# An antibody Fv against UPF0235 protein COX92_01455

The starting design is an antibody Fv modelled against the bacterial UPF0235 protein COX92_01455. All structures and outcomes here are unverified predictions from computation.

Target sequence: MKIFVRVKPKAKEEKVEKIDDINFNVQVRALPEKGKANRAVIRALADYFNIGQSNIQIVSGSKSKLKIIEITKR

Starting design: VH: QVQLQQPGAELVKPGASVKLSCKASGYDFDQYAIHWVKQRPGHGLEWIGEIFPGTGKTNYNEKIQKKATLTADKSSSTAFMQLSSLTSEDSAVYYCARPIDFSVLDVWGAGTTVTVSS VL: DILLTQSPAILSVSPGERVSFSCRASQSVKKDLHWYQQRTNGSPRLLIKYANQLLSGIPSRFSGSGSGTDFTLSINSVESEDIANYYCQQTQKLPLTFGSGTKLEIK

Predicted complex (target, then binder):
């Protein structure tokens, strides 16, 4: 399943918000550098979907505020 | 300085197409979406859609008739909106804008006035 | 789609008066409601994000409040430079939507 994730780094709190079935807003505390925000996004989505982080892959947009993310169902 | 540059005016005939440009400067073009917003004279603001140049993903406003095709050229840091099959209802100012947080629009172009005349 | 209804369509006030702009959403947008100013012949200018967060460089006479479906933008002492149209925008769901706008006039 592919989803589209808008990311806000350097936020005061971490939150995952569903906009529709395939669009999500994710805010993380991590700085937007050296993959820190990307790892925090994966962790936040893993917690949100209640799945392991290995089931979540950024397939496009690693340096973008919009990421295309593949989620493997369990 | 984050800036979005748009041409000031386009005069087009009914039934034709026009391609509007939005040249970004002062930031990494691939990191942010470009949104497009329509404003008819005496009317409010209508969201047309967005493109993420870094991924190529587009989202369009499905409530309105699709007239727009959004593209981006990374090498020139320019976003484009092509409007097709123009009618008088397409006469408007068209803004491009860049978001700051998710889809909150903090940087706006000056807008392109499209006039569709018979 | 989430409809944003702004009322009144026109506010006419004297300089120095307090003015409030109303924006009502057809369903909850939580705090994902933002306010823009647009002067005649100008581009929209972001004033407030997330209901109540004033942008840097915006005068402190502007403030915002609300959550869910009912939101208010306020100017505690109107100045002549505040003559503009004011729009709310929601970002909770796609498509993004704007309110119909409220025009501020000075008597």
């Amino acid at each position: 399943m592919k989803i589209f994730v808008r990311v806000k780094p350097k936020a005061k709190e971490e939150k995952v918000e569903k906009i529709d079935d395939i669009n999500f807003n994710v805010q993380v505390r991590a700085l937007p550098e050296k993959g820190k925000a990307n790892r925090a996004v994966i962790r936040a989505l893993a917690d949100y979907f209640n799945i392991g982080q290995s089931n979540i892959q950024i397939v496009s947009g690693s340096k973008s505020k919009l990421k295309i993310i593949e989620i493997t169902k369990r | 300085q984050v800036q979005l540059q748009q041409p000031g005016a386009e005069l087009v005939k009914p039934g034709a197409s026009v391609k509007l440009s939005c040249k970004a400067s002062g930031y990494d073009f691939d990191q942010y979406a470009i949104h497009w917003v329509k404003q008819r004279p005496g009317h409010g603001l209508e969201w047309i859609g967005e493109i993420f140049p870094g991924t190529g993903k587009t989202n369009y406003n499905e409530k309105i008739q699709k007239k727009a095709t959004l593209t981006a050229d990374k090498s020139s840091s320019t976003a484009f909106m092509q409007l097709s099959s123009l009618t008088s209802e397409d006469s408007a100012v068209y803004y491009c804008a860049r978001p700051i947080d998710f889809s909150v629009l903090d940087v706006w172009g000056a807008g392109t006035t499209v006039t569709v005349s018979s | 789609d989430i409809l944003l209804t702004q009322s009144p369509a026109i506010l006419s006030v004297s300089p120095g008066e307090r003015v409030s702009f109303s924006c009502r959403a057809s369903q909850s947008v939580k705090k994902d409601l933002h306010w823009y100013q647009q002067r005649t012949n100008g581009s929209p200018r972001l004033l407030i994000k997330y209901a109540n967060q004033l942008l840097s460089g915006i005068p402190s006479r502007f403030s915002g409040s609300g959550s869910g479906t009912d939101f208010t933008l306020s100017i505690n002492s109107v100045e002549s430079e505040d003559i503009a149209n004011y729009y709310c925008q929601q970002t909770q769901k796609l498509p993004l939507t704007f309110g119909s706008g409220t025009k501020l006039e000075i008597k």

Residues are numbered sequentially along each chain. The Fv sits across several target strands and an adjoining loop. Heavy-chain Phe102 rests on target Arg6, Val7, Lys8, Asn25 and Val26, while heavy-chain Glu50 and Asp101 form salt bridges with Arg6 and Lys8, respectively. CDR-H2 covers target Phe4, Leu66 and Ile68, and CDR-H1 meets target Lys65. The light chain reaches target Glu17 and Asn23.

Each variant is built on, and compared with, the working design, the best one so far.

## 1. Heavy-chain Phe102→Ile

Phe102→Ile is predicted to be strongly deleterious. The original CDR-H3 ring lies against target Arg6, Val7, Lys8, Asn25 and Val26, and the variant has no reliable pose. A shorter, branched side chain probably cannot cover this strand surface as a flat ring does, so Phe102 stays.

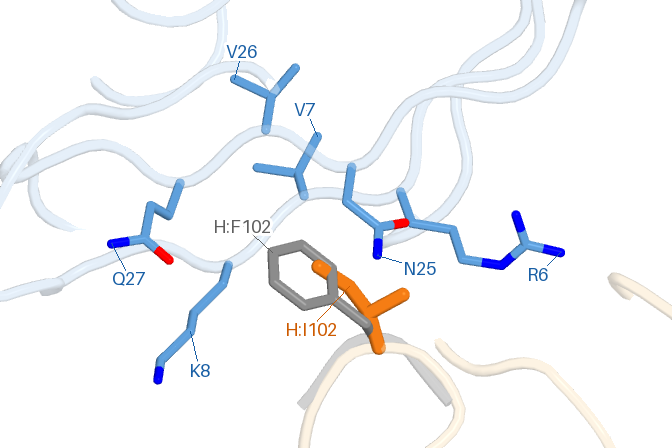
Heavy-chain Phe102→Ile overlaid on the earlier pose near target Arg6, Lys8 and Asn25, with the old side chain gray, the new one orange and target residues blue. The close-ups each come from a single predicted structure, whose polar contacts are dashed; the text goes by what most predictions agree on, which may be fewer bonds.

## 2. Heavy-chain Ser103→Asp

Ser103→Asp is expected to give a much weaker binder and is dropped. The CDR-H3 serine only grazes target Arg6. An acid might seem a natural partner, yet the model cannot place the variant with confidence. Aspartate may crowd this spot or disturb the loop carrying Phe102.

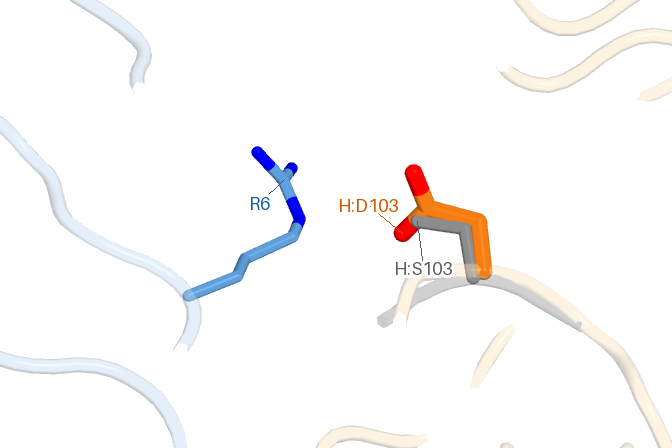
Heavy-chain Ser103→Asp overlaid on the earlier pose beside target Arg6.

## 3. Light-chain Lys30→Leu

Lys30→Leu is predicted to impair binding severely. This CDR-L1 lysine forms a salt bridge with target Glu17, and the leucine variant finds no dependable pose. Removing a positive charge where light-chain Asp32 already faces the target's acid may contribute. Lys30 is retained.

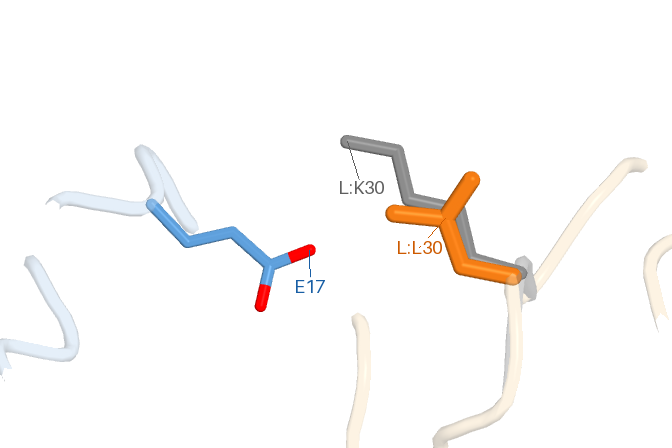
Light-chain Lys30→Leu overlaid on the earlier pose near target Glu17.

## 4. Heavy-chain Phe102→Tyr

Phe102→Tyr is computed to be highly unfavorable. Tyrosine keeps the ring that covers target Arg6 through Lys8, Asn25 and Val26, but its placement is uncertain. Together with the isoleucine result, this suggests a site that needs a flat ring and poorly accommodates an added hydroxyl. Phenylalanine remains.

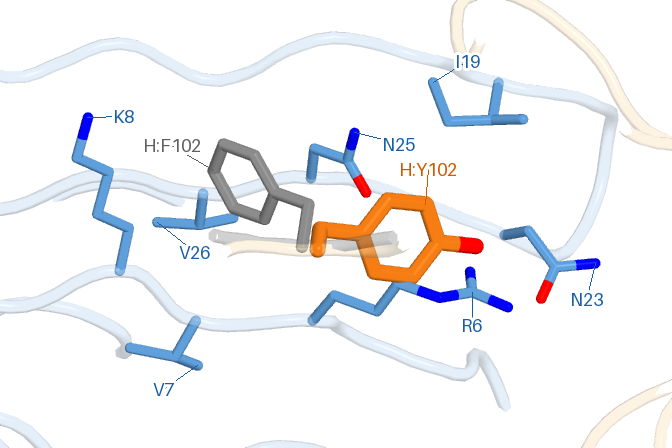
Heavy-chain Phe102→Tyr overlaid on the earlier pose among target Arg6, Val7, Lys8, Asn25 and Val26.

## 5. Heavy-chain Gln31→Tyr + Tyr32→Asn + Asp101→Glu

Gln31→Tyr + Tyr32→Asn + Asp101→Glu is predicted to diminish binding greatly. Beforehand, Gln31 makes a backbone-to-backbone hydrogen bond with target Lys65, Tyr32 leans on that lysine, and Asp101 pairs with target Lys8. No trustworthy pose emerges, and the loss cannot be assigned to any one swap. None is kept.

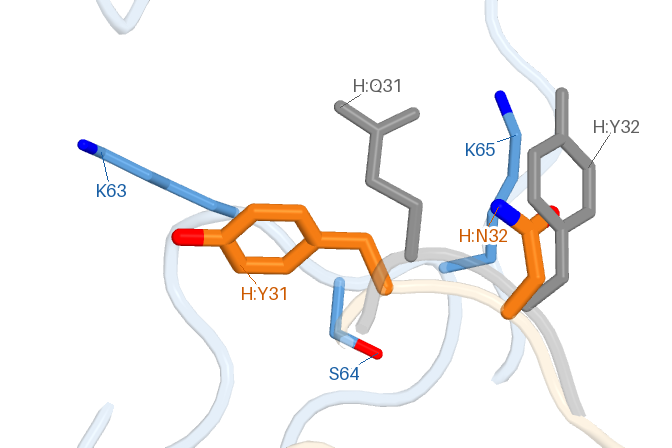
Heavy-chain Gln31→Tyr + Tyr32→Asn overlaid on the earlier pose by target Lys63, Ser64 and Lys65.

## 6. Heavy-chain Phe52→Trp

Phe52→Trp is predicted to be beneficial. In CDR-H2, phenylalanine touches target Arg6 and Leu66, and tryptophan keeps both while reaching Lys65. The larger ring likely covers more of the leucine and the aliphatic stems of the basic residues. Trp52 enters the working design.

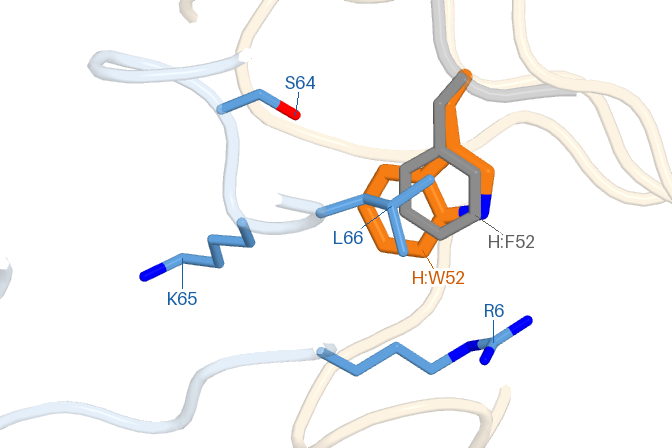
Heavy-chain Phe52→Trp with target Arg6, Ser64, Lys65 and Leu66.

## 7. Heavy-chain Thr55→Val

Thr55→Val is predicted to improve binding and is carried forward. The CDR-H2 threonine sits against target Ile68, whereas valine only brushes Ser60, Gly61, Ser64, Leu66 and Ile68. Closer packing therefore does not explain the gain. Trading a hydroxyl for a methyl at similar size may suit the nearby leucine and isoleucine.

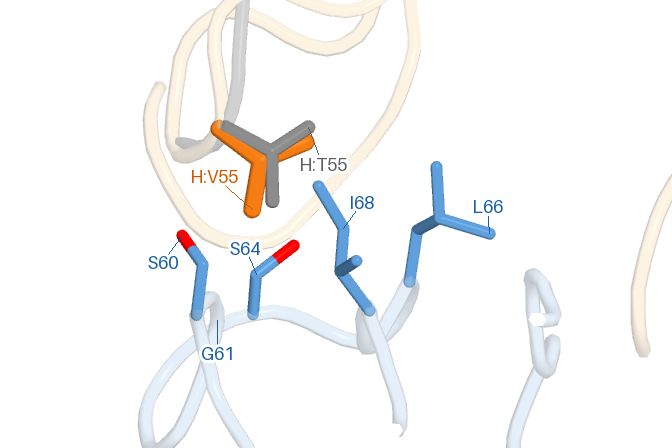
Heavy-chain Thr55→Val with target Ser60, Gly61, Ser64, Leu66 and Ile68.

## 8. Heavy-chain Tyr32→Gln

Tyr32→Gln is computed to be favorable. Both side chains lie against target Lys65 from CDR-H1, so the contacts offer no clear reason, though they suggest that a ring is unnecessary here. Gln32 joins the working design.

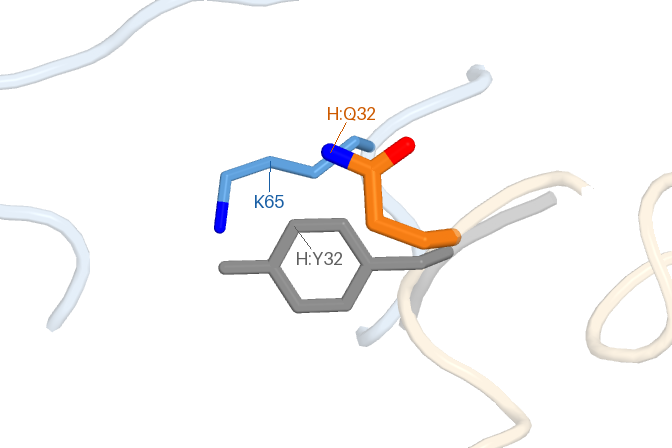
Heavy-chain Tyr32→Gln beside target Lys65.

## 9. Heavy-chain Asp30→Leu

Asp30→Leu is predicted to be neutral. Either residue makes only glancing contact with target Ser64, and this CDR-H1 position seems too peripheral for charge or hydrophobicity to matter much. The working design is unchanged.

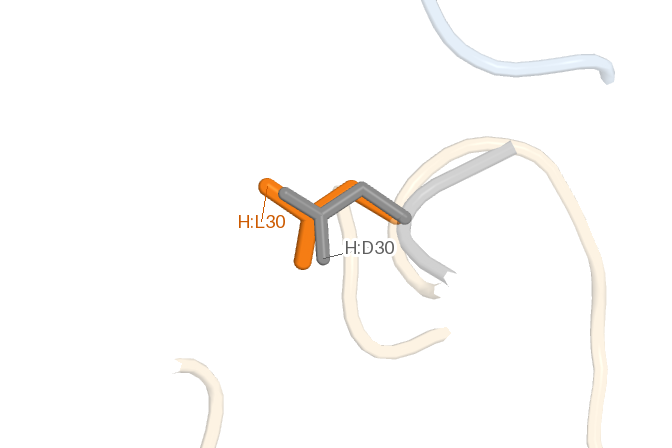
Heavy-chain Asp30→Leu, with no target residue close enough to be drawn.

## 10. Heavy-chain Lys57→His

Lys57→His is expected to leave binding about the same and is not adopted here. Histidine covers target Phe4 and Leu66 as lysine does, suggesting that this CDR-H2 position supplies surface more than charge. Elsewhere, heavy-chain Gln32 loses contact with target Lys65, and light-chain Lys93 trades its hydrogen bond to the target Ile19 backbone for packing against that residue.

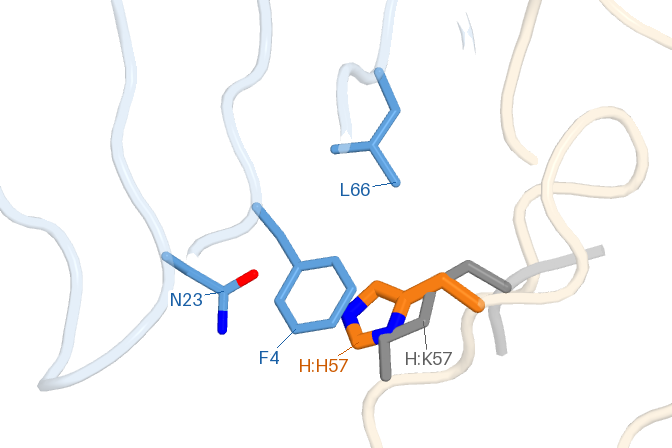
Heavy-chain Lys57→His with target Phe4, Asn23 and Leu66.

## 11. Light-chain Asp32→Gly

For Asp32→Gly, the computed effect is neutral. The CDR-L1 aspartate lies near the like charge of target Glu17, while glycine makes no lasting contact. Light-chain Lys93 also loses its hydrogen bond to the target Ile19 backbone, which may offset any relief from repulsion. Asp32 stays.

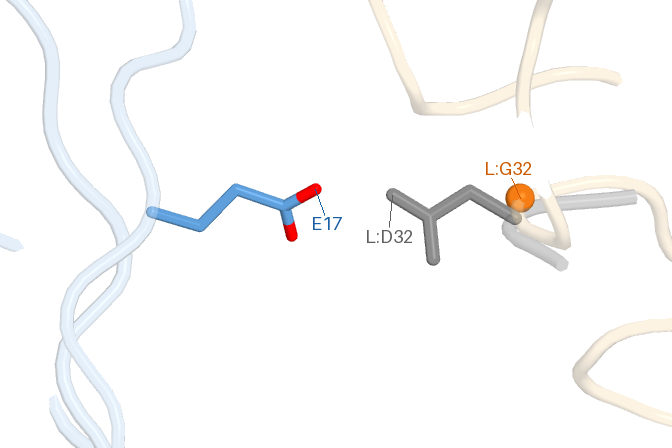
Light-chain Asp32→Gly near target Glu17.

## 12. Heavy-chain Glu50→Trp

Glu50→Trp is predicted to be severely deleterious. The CDR-H2 glutamate forms a salt bridge with target Arg6, and the variant cannot be positioned reliably. Tryptophan removes the arginine's charge partner and adds considerable bulk, either of which could be responsible. Glu50 is kept.

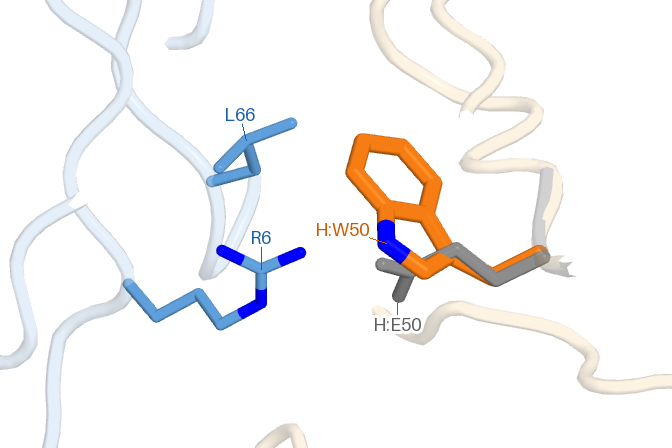
Heavy-chain Glu50→Trp overlaid on the earlier pose near target Arg6 and Leu66.

## 13. Light-chain Gln92→Lys

Gln92→Lys is predicted to make little difference. This CDR-L3 position exchanges a hydrogen bond to target Glu17 for a salt bridge. However, light-chain Lys30 loses its own bridge to Glu17, and light-chain Lys93 its bond to the target Ile19 backbone. One lysine apparently just displaces another, and Gln92 remains.

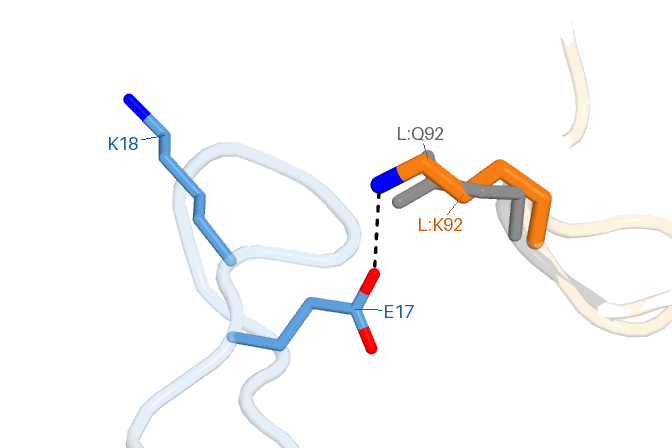
Light-chain Gln92→Lys with target Glu17 and Lys18.

## 14. Heavy-chain Asp30→Leu + Lys57→His + Asn59→Gln

Asp30→Leu + Lys57→His + Asn59→Gln is predicted to boost binding, and all three swaps enter the working design. Leu30 still skims target Ser64, and His57 still covers Phe4 and Leu66. In CDR-H2, Gln59 lightly touches target Asn23 as well as the Arg6 that asparagine grazes. Heavy-chain Val55 also settles against target Ile68.

The first two swaps are predicted to be neutral alone, but Gln59 is never tested alone, so the credit belongs to the combination.

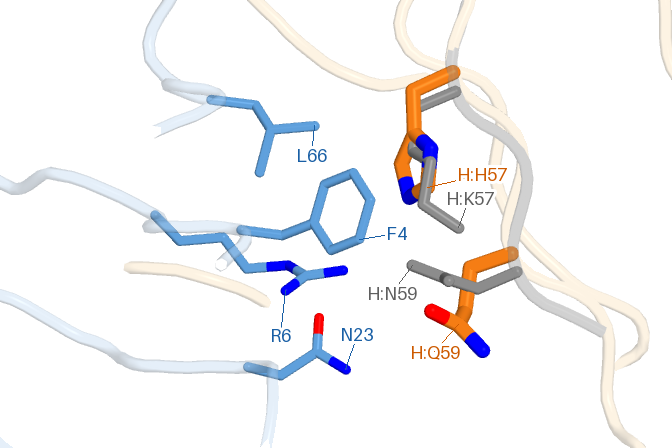
Heavy-chain Lys57→His + Asn59→Gln with target Phe4, Arg6, Asn23 and Leu66.

## 15. Heavy-chain Val55→Tyr

Val55→Tyr is expected to yield a weaker binder. Valine rests on target Ile68, while tyrosine spreads over Ser60, Gly61, Ser64, Leu66 and Ile68 and hydrogen bonds to the Gly61 and Leu66 backbones. Meanwhile, heavy-chain Gln32 comes away from target Lys65. The added contacts do not explain the result, although the bulky ring may shift the fit. Val55 stays.

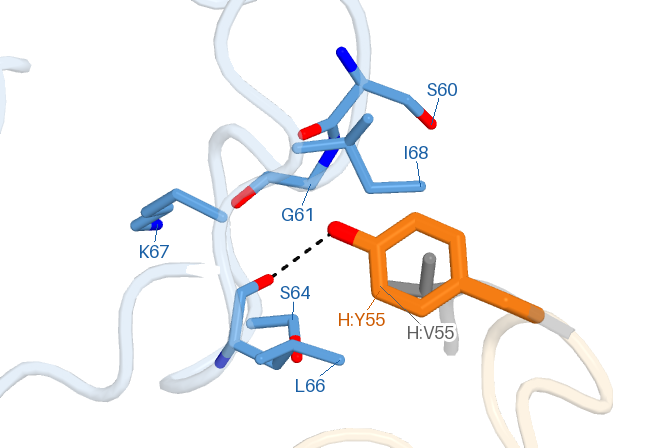
Heavy-chain Val55→Tyr with target Ser60, Gly61, Ser64, Leu66 and Ile68.

## 16. Heavy-chain Gln59→Arg

Gln59→Arg is computed to be strongly unfavorable and is discarded. In place of light contact with target Arg6 and Asn23, arginine brings a positive charge close to Arg6, and heavy-chain Gln32 again leaves target Lys65. Repulsion is the likely cause, since uncharged asparagine and glutamine are both accommodated.

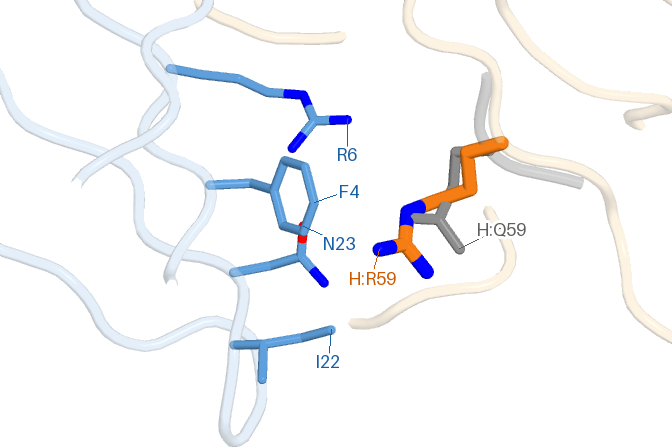
Heavy-chain Gln59→Arg with target Phe4, Arg6 and Asn23.

## 17. Heavy-chain Gln32→Tyr

Gln32→Tyr is predicted to be neutral, so Gln32 stays. The restored tyrosine lies against target Lys65 just as glutamine does. Glutamine's earlier advantage does not recur and may depend on the surrounding residues.

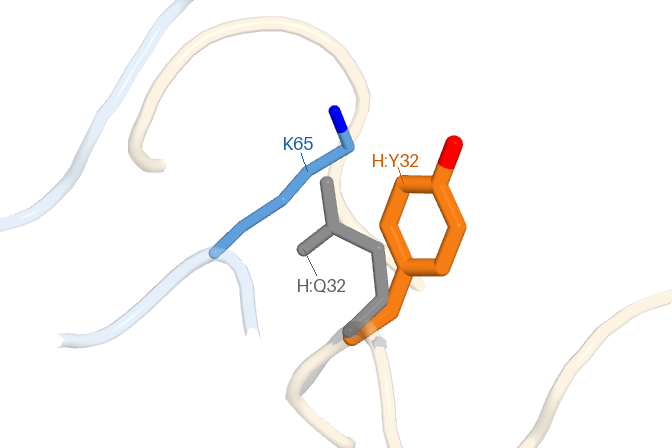
Heavy-chain Gln32→Tyr beside target Lys65.

## The final design

The best design overall is variant 14, which is expected to be a much stronger binder than the start and has a confidently modelled interface. Its changes are all in the heavy chain: Asp30→Leu + Tyr32→Gln + Phe52→Trp + Thr55→Val + Lys57→His + Asn59→Gln.

Final sequence: VH: QVQLQQPGAELVKPGASVKLSCKASGYDFLQQAIHWVKQRPGHGLEWIGEIWPGVGHTQYNEKIQKKATLTADKSSSTAFMQLSSLTSEDSAVYYCARPIDFSVLDVWGAGTTVTVSS VL: DILLTQSPAILSVSPGERVSFSCRASQSVKKDLHWYQQRTNGSPRLLIKYANQLLSGIPSRFSGSGSGTDFTLSINSVESEDIANYYCQQTQKLPLTFGSGTKLEIK

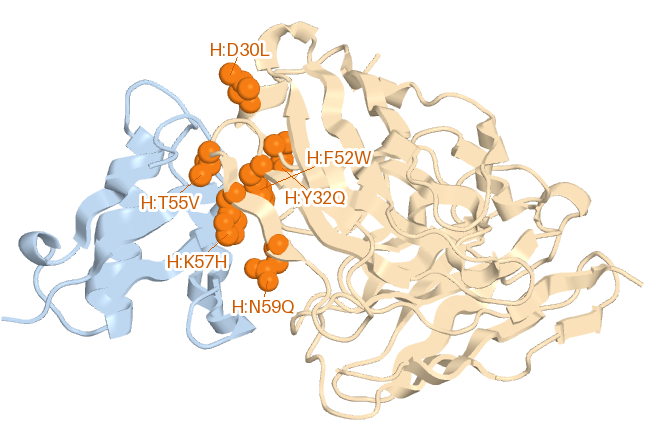
The whole final complex, with the target pale blue, the binder pale orange and side chains that differ from the start as orange spheres.

## What this target wants from a binder

The predictions favor an interface built around target Arg6 and Lys8, with heavy-chain Phe102 lying across the strands and heavy-chain Glu50 and Asp101 supplying opposite charges. Toward target Lys65, Leu66 and Ile68, they favor a large ring at heavy-chain 52 and a small apolar side chain at 55. Heavy-chain 57 covers target Phe4 with histidine or lysine, and 59 suits an uncharged amide. Heavy-chain Gln31 holds target Lys65 through the backbone, while positions 30 and 32 allow some variety.

Light-chain Leu94 rests on target Ile19 and Asn23. The predictions also favor keeping light-chain Lys30, although its salt bridge to target Glu17 is not among the final contacts.

They disfavor isoleucine or tyrosine at heavy-chain 102, aspartate at 103, tryptophan at 50, tyrosine at 55 and a positive charge at 59, as well as leucine at light-chain 30.